Engineer: The target is an HTH LytTR-type domain-containing protein from Sphingobacterium, possibly just one domain of it: MNTILISHLFVEEGKRLRRIAVQDIRYLKAAGDYTVIYLDKGEFVSSSGIGSIERKLDPSRFMRVHRSFIVNLEHIDACHRDIGRLYLIMKNGQQIGVGKRYMHQIKSLIL

The starting binder is an antibody Fv, with heavy chain (HC) and light chain (LC): VH: QVQLVQSGAEVKKPGASVKVSCKAFGYTLTSGSIHWVRQAPGQGLEWVGWIYPRSNIANYAQKFQGRVTMTRDTSISTAYMELSRLRSDDTAVYYCARRDFNLDALDIWGQGTMVTVSS VL: DIQMTQSPSSVSASVGDRVTIACRASESIGNQLNWYQQRPGKAPQLLIYATSRLHSGVPSRFSGSGSGTDFTLTINSLQPEDFATYYCQQEMDGRLTFGGGTKLEIK

Computed backbone of the complex, before any changes:
Amino acid sequence: MNTILISHLFVEEGKRLRRIAVQDIRYLKAAGDYTVIYLDKGEFVSSSGIGSIERKLDPSRFMRVHRSFIVNLEHIDACHRDIGRLYLIMKNGQQIGVGKRYMHQIKSLIL
Amino acid sequence: QVQLVQSGAEVKKPGASVKVSCKAFGYTLTSGSIHWVRQAPGQGLEWVGWIYPRSNIANYAQKFQGRVTMTRDTSISTAYMELSRLRSDDTAVYYCARRDFNLDALDIWGQGTMVTVSS
Amino acid sequence: DIQMTQSPSSVSASVGDRVTIACRASESIGNQLNWYQQRPGKAPQLLIYATSRLHSGVPSRFSGSGSGTDFTLTINSLQPEDFATYYCQQEMDGRLTFGGGTKLEIK
């Protein structure tokens, strides 16, 4: 099945929709009922919850790795494995713990 | 050169409201988020909430839901926190702080605003 | 919400001592842990971000370590200006929480 890959998304900014490039998104983080979208050049807030946004994102590019985090796979530098734990090292140096319920998704990318 | 300057101390009676201002200097207020953090005398830091001035979206700690409103006026580079139905245990220093999106930390803090609630 | 627990609540130490302050998160936060210093009568100041990265102008006698749920702040060769209260704070979700603080007092 061929899936159309979306390269740009719209976020609400007052009365307008601002276009952002998917490749510029580092990760998305839950903030209560809101989701914050982090780019190299700034941040945007969506009124949609992180689960709702997850369903709209391309799963070949984005992966839910924690109840509070969706990461852009292109922005992962490394994955570190410790006994019973996984965490991601992002290109900007942040480390994101992979939730136990999300480990299967990351392991599916290991050759 | 980057700083946040807050309004002066306030003395209020129980049941009143207080509105604290936080004026940004040396950077564009809409470039990131402003967090509000309070500290009762002799106590620790307690997060009240945040506002994203660009989108005018705010999110509050559960404890303050229904009593706090965070707003801003971008034309004067100023964020506001209003707390209503004040009680004596709202007596605290209220700080605004900028979250730097590259550090993922509160890198610039206002000087604090003492709010005293007494009968 | 993610709860942050600091220990001890206070420490007495002398100039030149090495001090270690612990912070535990109620769930894994990766390395998304910040430390703040608050001197008496002053606003808090960012000390360390991302667990171990010193903020600009912070002396190298400060260091941070840990990952997941267990984190430490270490001060080597304590100086008079280091007598303050220290707070950890998680950045794993957008609803921030702070530890209860550790007051560092002169012995």

What does the site look like?

Analyst: It is mostly strands and adjoining loops. HC CDR2 lies against target Glu13, Tyr34, Glu43 and Val45, while HC CDR3 reaches target Tyr38 and Lys41 through Glu43. The LC loops meet target Lys29, His66, Arg67, Phe69 and Gln95. Numbering is sequential along each chain and follows no antibody scheme. Every structure and binding effect here comes from computation, not experiment.

Engineer: Evaluate HC arginine 54 to lysine: better binder, worse binder, or equivalent?

Analyst: Equivalent, by prediction. Like arginine, lysine rests against target Glu13 and forms a salt bridge with it. The close approach to positively charged target Arg18 disappears, but so does the contact of HC Tyr52 with target Glu43. Either positive side chain seems to serve, and the starting design remains the baseline.

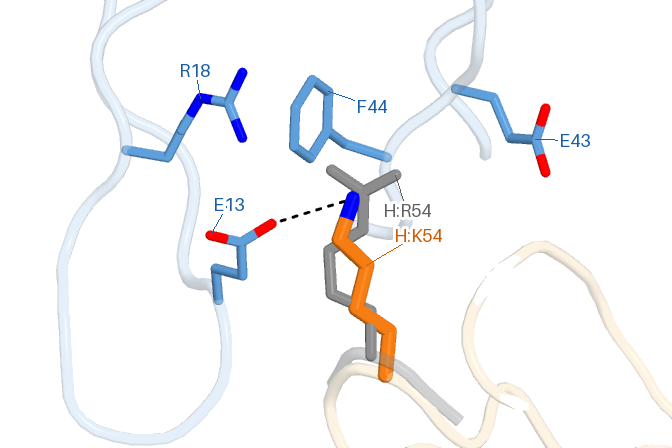
HC arginine 54 to lysine, with the old side chain gray, the new one orange, and target Glu13, Arg18, Glu43 and Phe44 blue. Only one of the repeated predictions is pictured each time, with dashes for its possible hydrogen bonds; a bond that most other predictions lack is treated as absent in the text.

Engineer: Would the antibody bind better or worse after LC glutamate 27 to histidine?

Analyst: Worse, the prediction says. This CDR1 glutamate forms a salt bridge with target Arg67. The histidine cannot be placed reliably, but losing the negative charge is a plausible cause. Glutamate stays.

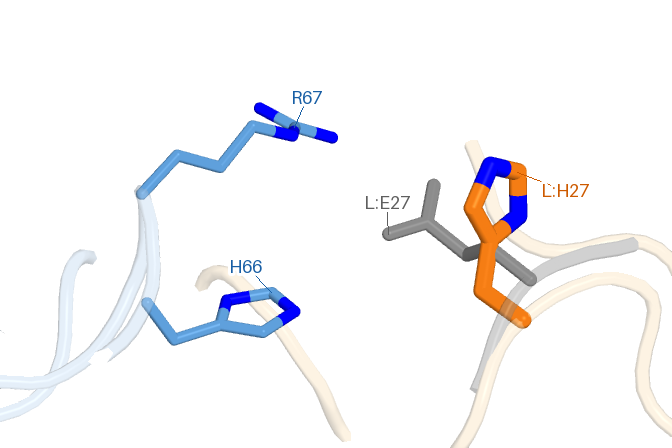
LC glutamate 27 to histidine, with target His66 and Arg67.

Engineer: Any binding penalty from LC asparagine 31 to arginine?

Analyst: None predicted, and no bonus either. The CDR1 asparagine lies against target Gln95 and hydrogen-bonds to its backbone. Arginine gives up the backbone bonding, yet still touches and bonds to Gln95, and also reaches target Tyr87. It looks like an even trade, and the baseline holds.

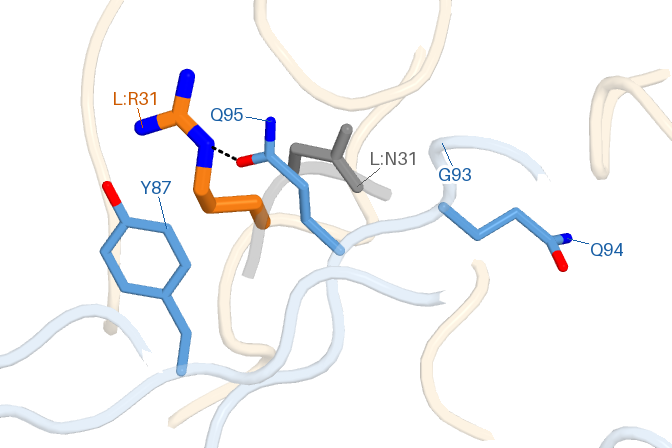
LC asparagine 31 to arginine, with target Tyr87, Gly93, Gln94 and Gln95.

Engineer: How does LC glutamine 32 to glutamate rate: better, worse, or equivalent?

Analyst: Equivalent, as modelled. Both residues hydrogen-bond to target Gln94, and glutamate exchanges packing against target Phe69 for a salt bridge with target Lys29. LC Asp93 gains hydrogen bonds to target Gly32 and Ser68, while the HC loses contacts at target Tyr27, Tyr34 and Glu43. These shifts may cancel, and the change is not kept.

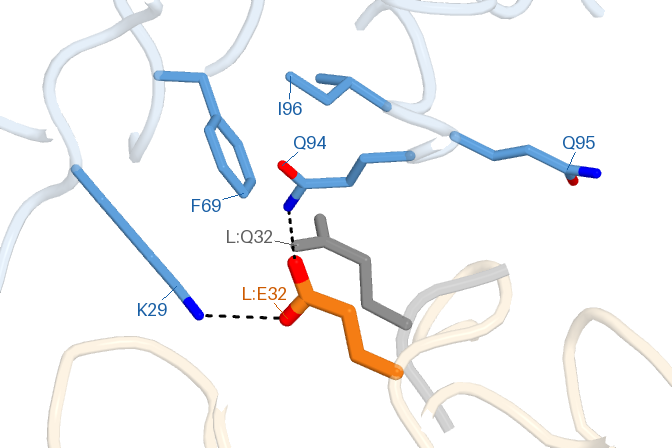
LC glutamine 32 to glutamate, with target Lys29, Phe69 and Gln94.

Engineer: Would binding be better or worse after HC serine 55 to glutamine?

Analyst: Better, by prediction. The CDR2 serine makes no consistent contact with the target. Glutamine hydrogen-bonds to the backbone of target Glu12 and Val45 and rests against Val45. Its length probably brings the amide, which can both donate and accept hydrogen bonds, within reach of those strands. This mutant becomes the baseline.

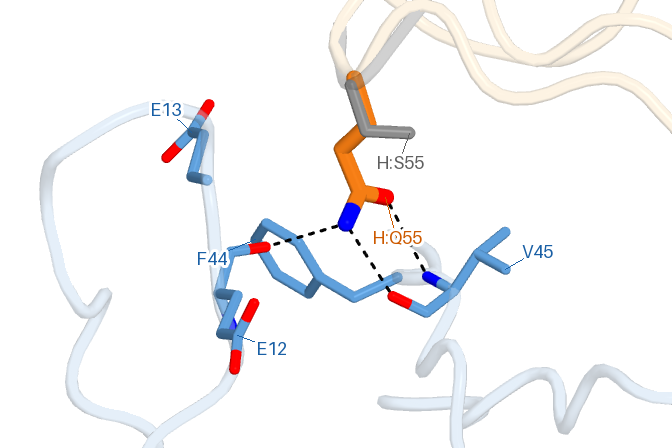
HC serine 55 to glutamine, with target Glu12, Glu13, Phe44 and Val45.

Engineer: Any penalty from HC tyrosine 52 to threonine?

Analyst: Yes, a predicted penalty. The CDR2 tyrosine covers target Val36, Glu43 and Val45 and hydrogen-bonds to Glu43, whereas threonine reaches only Val45. HC Ser33 picks up a bond to target Glu43, but other HC contacts with target Tyr34 and Tyr38 are lost. Threonine seems too small to replace the ring, so tyrosine stays.

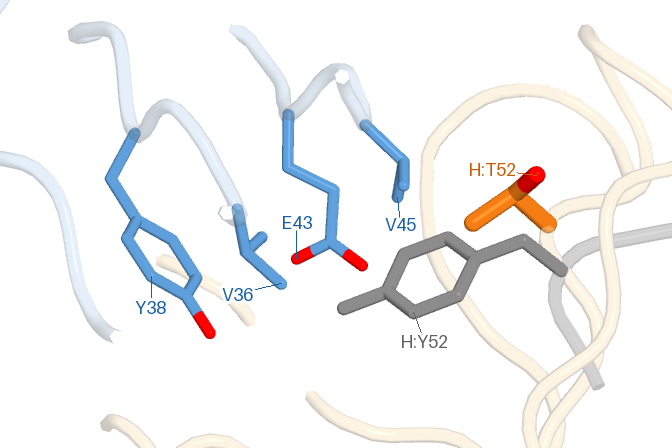
HC tyrosine 52 to threonine, with target Val36, Tyr38, Glu43 and Val45.

Engineer: Evaluate LC methionine 92 to leucine: better, worse, or equivalent?

Analyst: A better binder, as computed. In CDR3, methionine touches target His66, Phe69 and Gly97, while leucine touches His66, Ser68 and Phe69. The branched, less flexible side chain may fit this patch more snugly, even though LC Asn31 and Gly94 lose hydrogen bonds to the target backbone. Leucine joins the baseline.

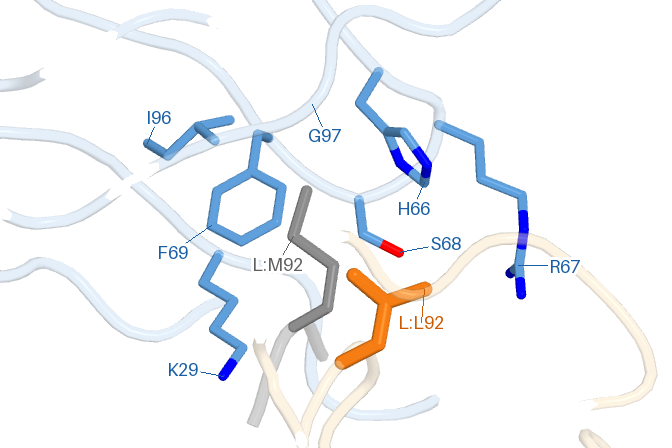
LC methionine 92 to leucine, with target His66, Ser68, Phe69 and Gly97.

Engineer: Would it bind better or worse after HC asparagine 59 to valine?

Analyst: Worse, according to the prediction. Both CDR2 residues lie against target Tyr34, so the direct contacts don't explain it. Elsewhere, HC Trp50 shifts from target Tyr34 to Val45, HC Tyr52 gains a bond to the backbone of target Glu43, and HC Asp104 loses its bond to target Tyr38. Asparagine is retained.

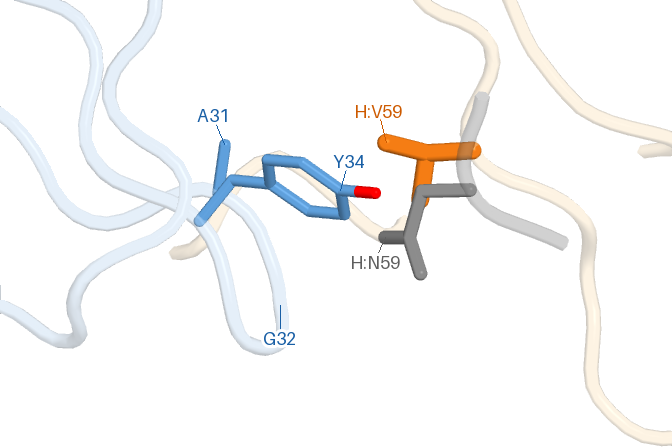
HC asparagine 59 to valine, with target Ala31, Gly32 and Tyr34.

Engineer: Any binding penalty from HC glutamine 55 to tyrosine?

Analyst: Yes, a large one is predicted. Tyrosine keeps the packing against target Glu13, Phe44 and Val45 and the bond to the Val45 backbone, but loses the bond to the Glu12 backbone. Nearby, HC Ile57 comes off target Val45 and HC Asn59 off target Tyr34. The ring probably cannot bridge the strands as the amide does. Glutamine stays.

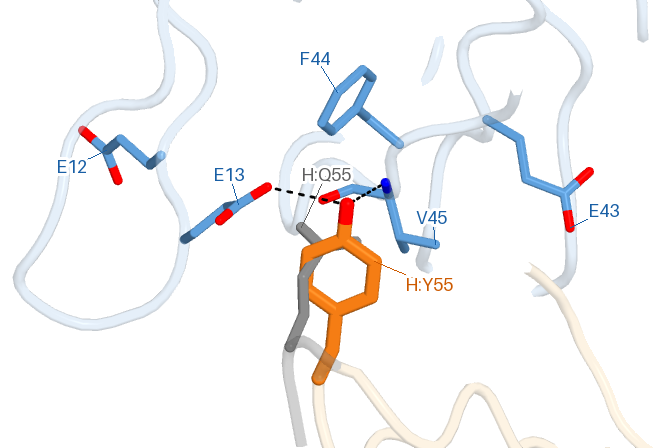
HC glutamine 55 to tyrosine, with target Glu12, Glu13, Phe44 and Val45.

Engineer: Is HC alanine 58 to phenylalanine better, worse, or equivalent?

Analyst: Equivalent, as modelled. Either residue only grazes target Tyr34, so the added ring seems to have little to engage from this CDR2 position. The baseline is unchanged.

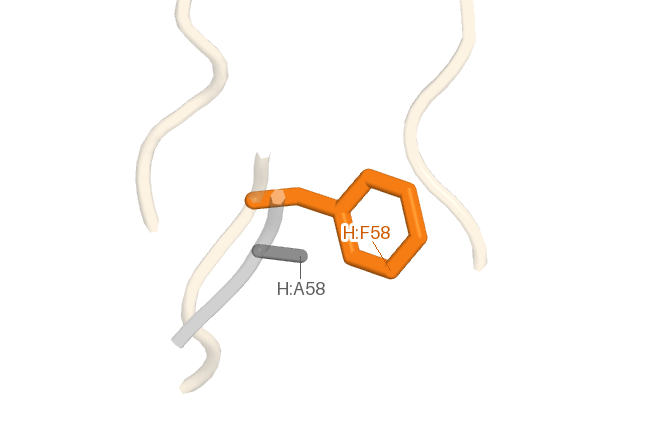
HC alanine 58 to phenylalanine, with no target residue close enough to draw.

Engineer: Would binding be better or worse after LC glutamate 91 to asparagine?

Analyst: Better, by prediction, though the contacts don't show why. Both CDR3 residues hydrogen-bond to target Lys29 through their own backbone. The glutamate's salt bridge to that lysine in the starting design is already absent from the baseline, so its charge may contribute little. Asparagine is carried forward.

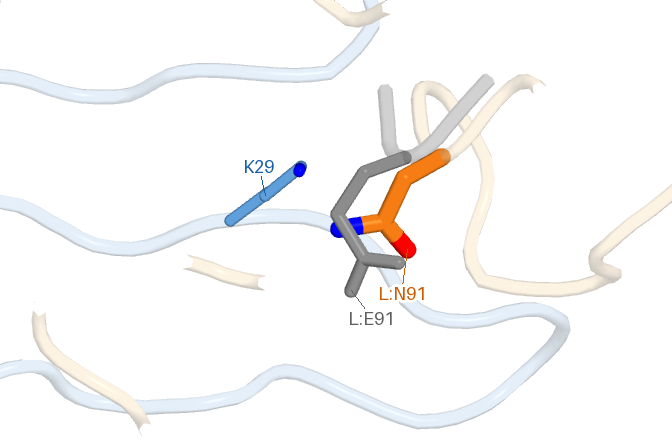
LC glutamate 91 to asparagine, with target Lys29.

Engineer: Any penalty from HC tyrosine 52 to arginine?

Analyst: Yes, a large computed penalty. Tyrosine lies across target Val36, Glu43 and Val45, while the arginine's placement is too uncertain to describe. Taken with the threonine mutant, this suggests the patch prefers a broad ring, despite the acidic residue a positive charge might pair with. Tyrosine remains.

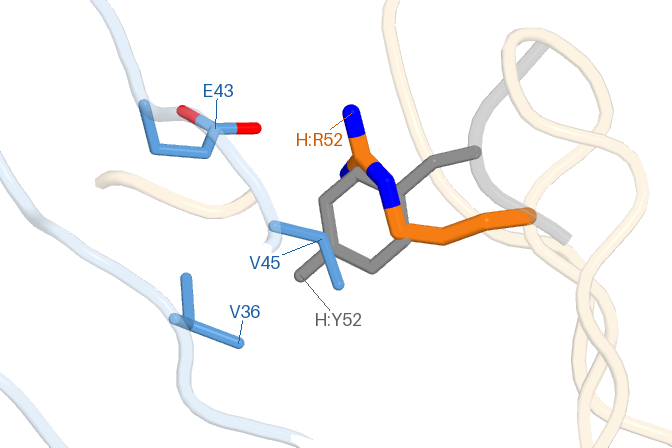
HC tyrosine 52 to arginine, with target Val36, Glu43 and Val45.

Engineer: Evaluate HC glutamine 55 to alanine: better, worse, or equivalent?

Analyst: A far worse binder, by prediction. Alanine touches only target Glu13, giving up the bonds to the Glu12 and Val45 backbone and the packing against Phe44 and Val45. HC Tyr52 also leaves target Val36 and Glu43 and bonds to Glu13. Serine, tyrosine and alanine all fail to link Glu12 with Val45, which points to that bridge as glutamine's advantage. The baseline holds.

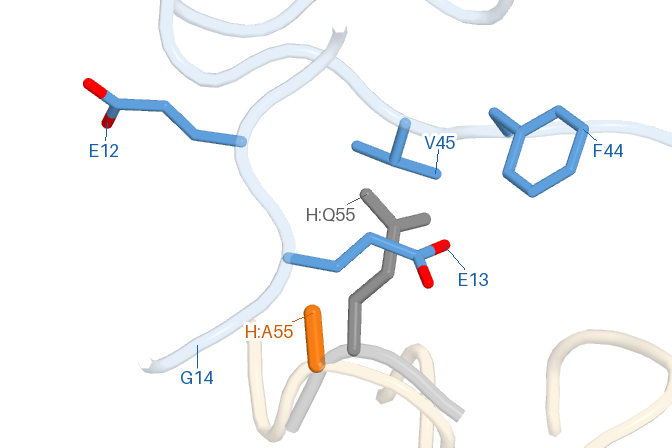
HC glutamine 55 to alanine, with target Glu12, Glu13, Phe44 and Val45.

Engineer: Would it bind better or worse after HC phenylalanine 101 to asparagine?

Analyst: Worse, as computed. The CDR3 ring spreads over target Tyr38, Lys41, Gly42 and Glu43. Asparagine packs only against Tyr38, though it adds hydrogen bonds with target Gly42, Glu43 and Gln94. HC Asp104 also loses its bond to target Tyr38. Polar groups must shed water to bond, so the additions may not repay the lost packing. Phenylalanine stays.

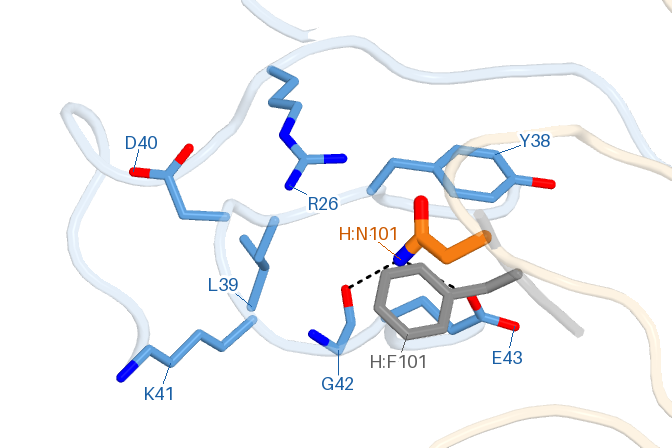
HC phenylalanine 101 to asparagine, with target Tyr38, Lys41, Gly42 and Glu43.

Engineer: Any binding penalty from HC phenylalanine 101 to valine?

Analyst: Yes, one is predicted. Valine still meets target Tyr38 and Glu43 but misses Lys41 and Gly42, and HC Asp104 again loses its bond to target Tyr38. A polar and a nonpolar replacement both fall short, so the ring's size probably matters. The change is dropped.

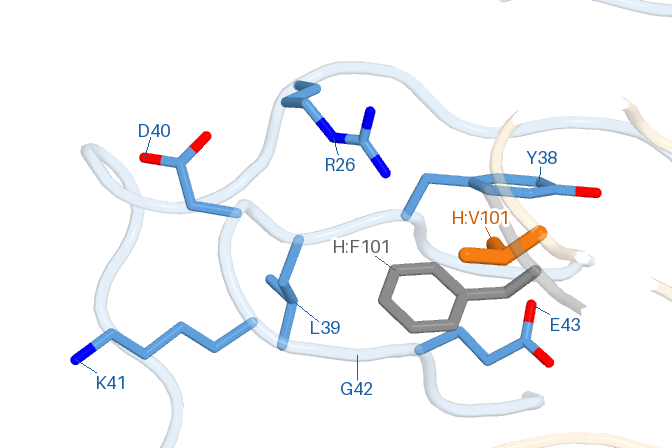
HC phenylalanine 101 to valine, with target Tyr38, Lys41, Gly42 and Glu43.

Engineer: How does LC glycine 30 to leucine rate: better, worse, or equivalent?

Analyst: A better binder, as modelled. The CDR1 glycine has no lasting contact with the target. Leucine settles against target His66, Phe69 and Gly97, on the patch that LC Leu92 also uses. Covering more of those rings with a nonpolar side chain is the likely benefit. This mutant becomes the baseline.

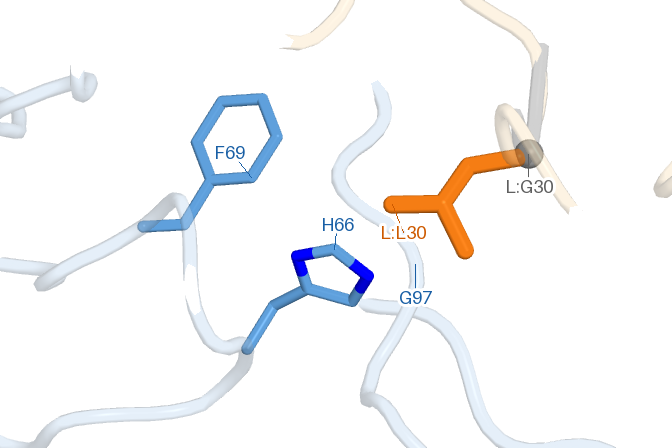
LC glycine 30 to leucine, with target His66, Phe69 and Gly97.

Engineer: Would binding be better or worse after HC aspartate 104 to proline?

Analyst: Far worse, by prediction. The CDR3 aspartate forms a salt bridge with target Lys29 and a hydrogen bond with target Tyr38, while proline holds no stable contact. HC Phe101, HC Asn102 and LC Leu92 also lose contacts with target Tyr38, Gln94 and Ser68, respectively. Besides removing the charge, proline may distort the loop. Aspartate stays.

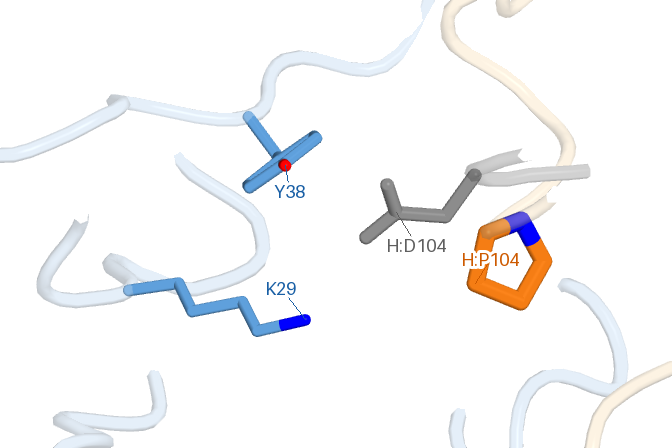
HC aspartate 104 to proline, with target Lys29 and Tyr38.

Engineer: Any penalty from HC alanine 58 to tyrosine?

Analyst: None expected, and no bonus either. Like alanine and phenylalanine, tyrosine merely brushes target Tyr34, which suggests this side chain lies outside the working interface. Alanine is kept.

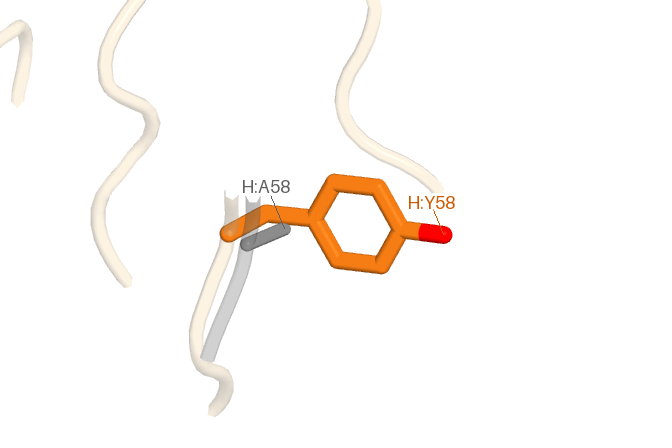
HC alanine 58 to tyrosine, with no target residue close enough to draw.

Engineer: Which design ranks best overall?

Analyst: The one combining HC serine 55 to glutamine with LC glycine 30 to leucine, LC glutamate 91 to asparagine and LC methionine 92 to leucine. It is predicted to bind far better than the start, and its interface is modelled with confidence.

Its sequence is: VH: QVQLVQSGAEVKKPGASVKVSCKAFGYTLTSGSIHWVRQAPGQGLEWVGWIYPRQNIANYAQKFQGRVTMTRDTSISTAYMELSRLRSDDTAVYYCARRDFNLDALDIWGQGTMVTVSS VL: DIQMTQSPSSVSASVGDRVTIACRASESILNQLNWYQQRPGKAPQLLIYATSRLHSGVPSRFSGSGSGTDFTLTINSLQPEDFATYYCQQNLDGRLTFGGGTKLEIK

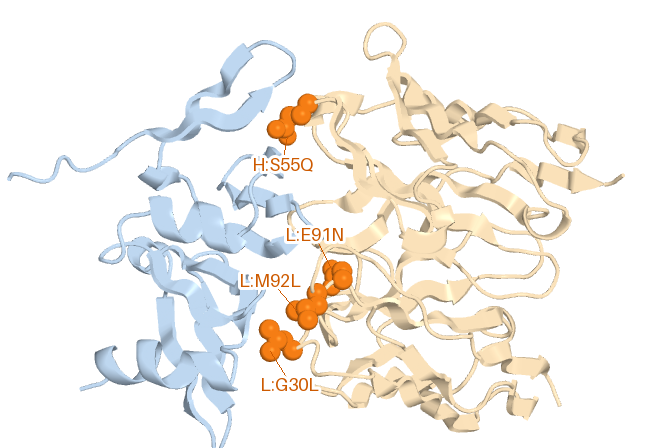
The whole final complex, with the target pale blue, the binder pale orange, and side chains that differ from the start as orange spheres.

Engineer: What does this target want from a binder?

Analyst: On the HC, the predictions favor glutamine at 55, bridging the backbone of target Glu12 and Val45. They favor aromatic rings at HC 52, over target Val36, Glu43 and Val45, and at HC 101, over target Tyr38 and Lys41 through Glu43. Acidic side chains are preferred at HC 104 and LC 27, facing target Lys29 and Arg67 respectively. Leucines suit LC 30 and 92, around target His66 and Phe69. Asparagine is favored over glutamate at LC 91 and over valine at HC 59, for reasons the contacts leave open.

There seems to be latitude for lysine at HC 54, aromatics at HC 58, arginine at LC 31 and glutamate at LC 32, though none brings a predicted gain. The predictions argue against replacing the rings at HC 52 and 101 with smaller or charged residues, putting a short or aromatic side chain at HC 55, removing the acid at LC 27, or placing proline at HC 104.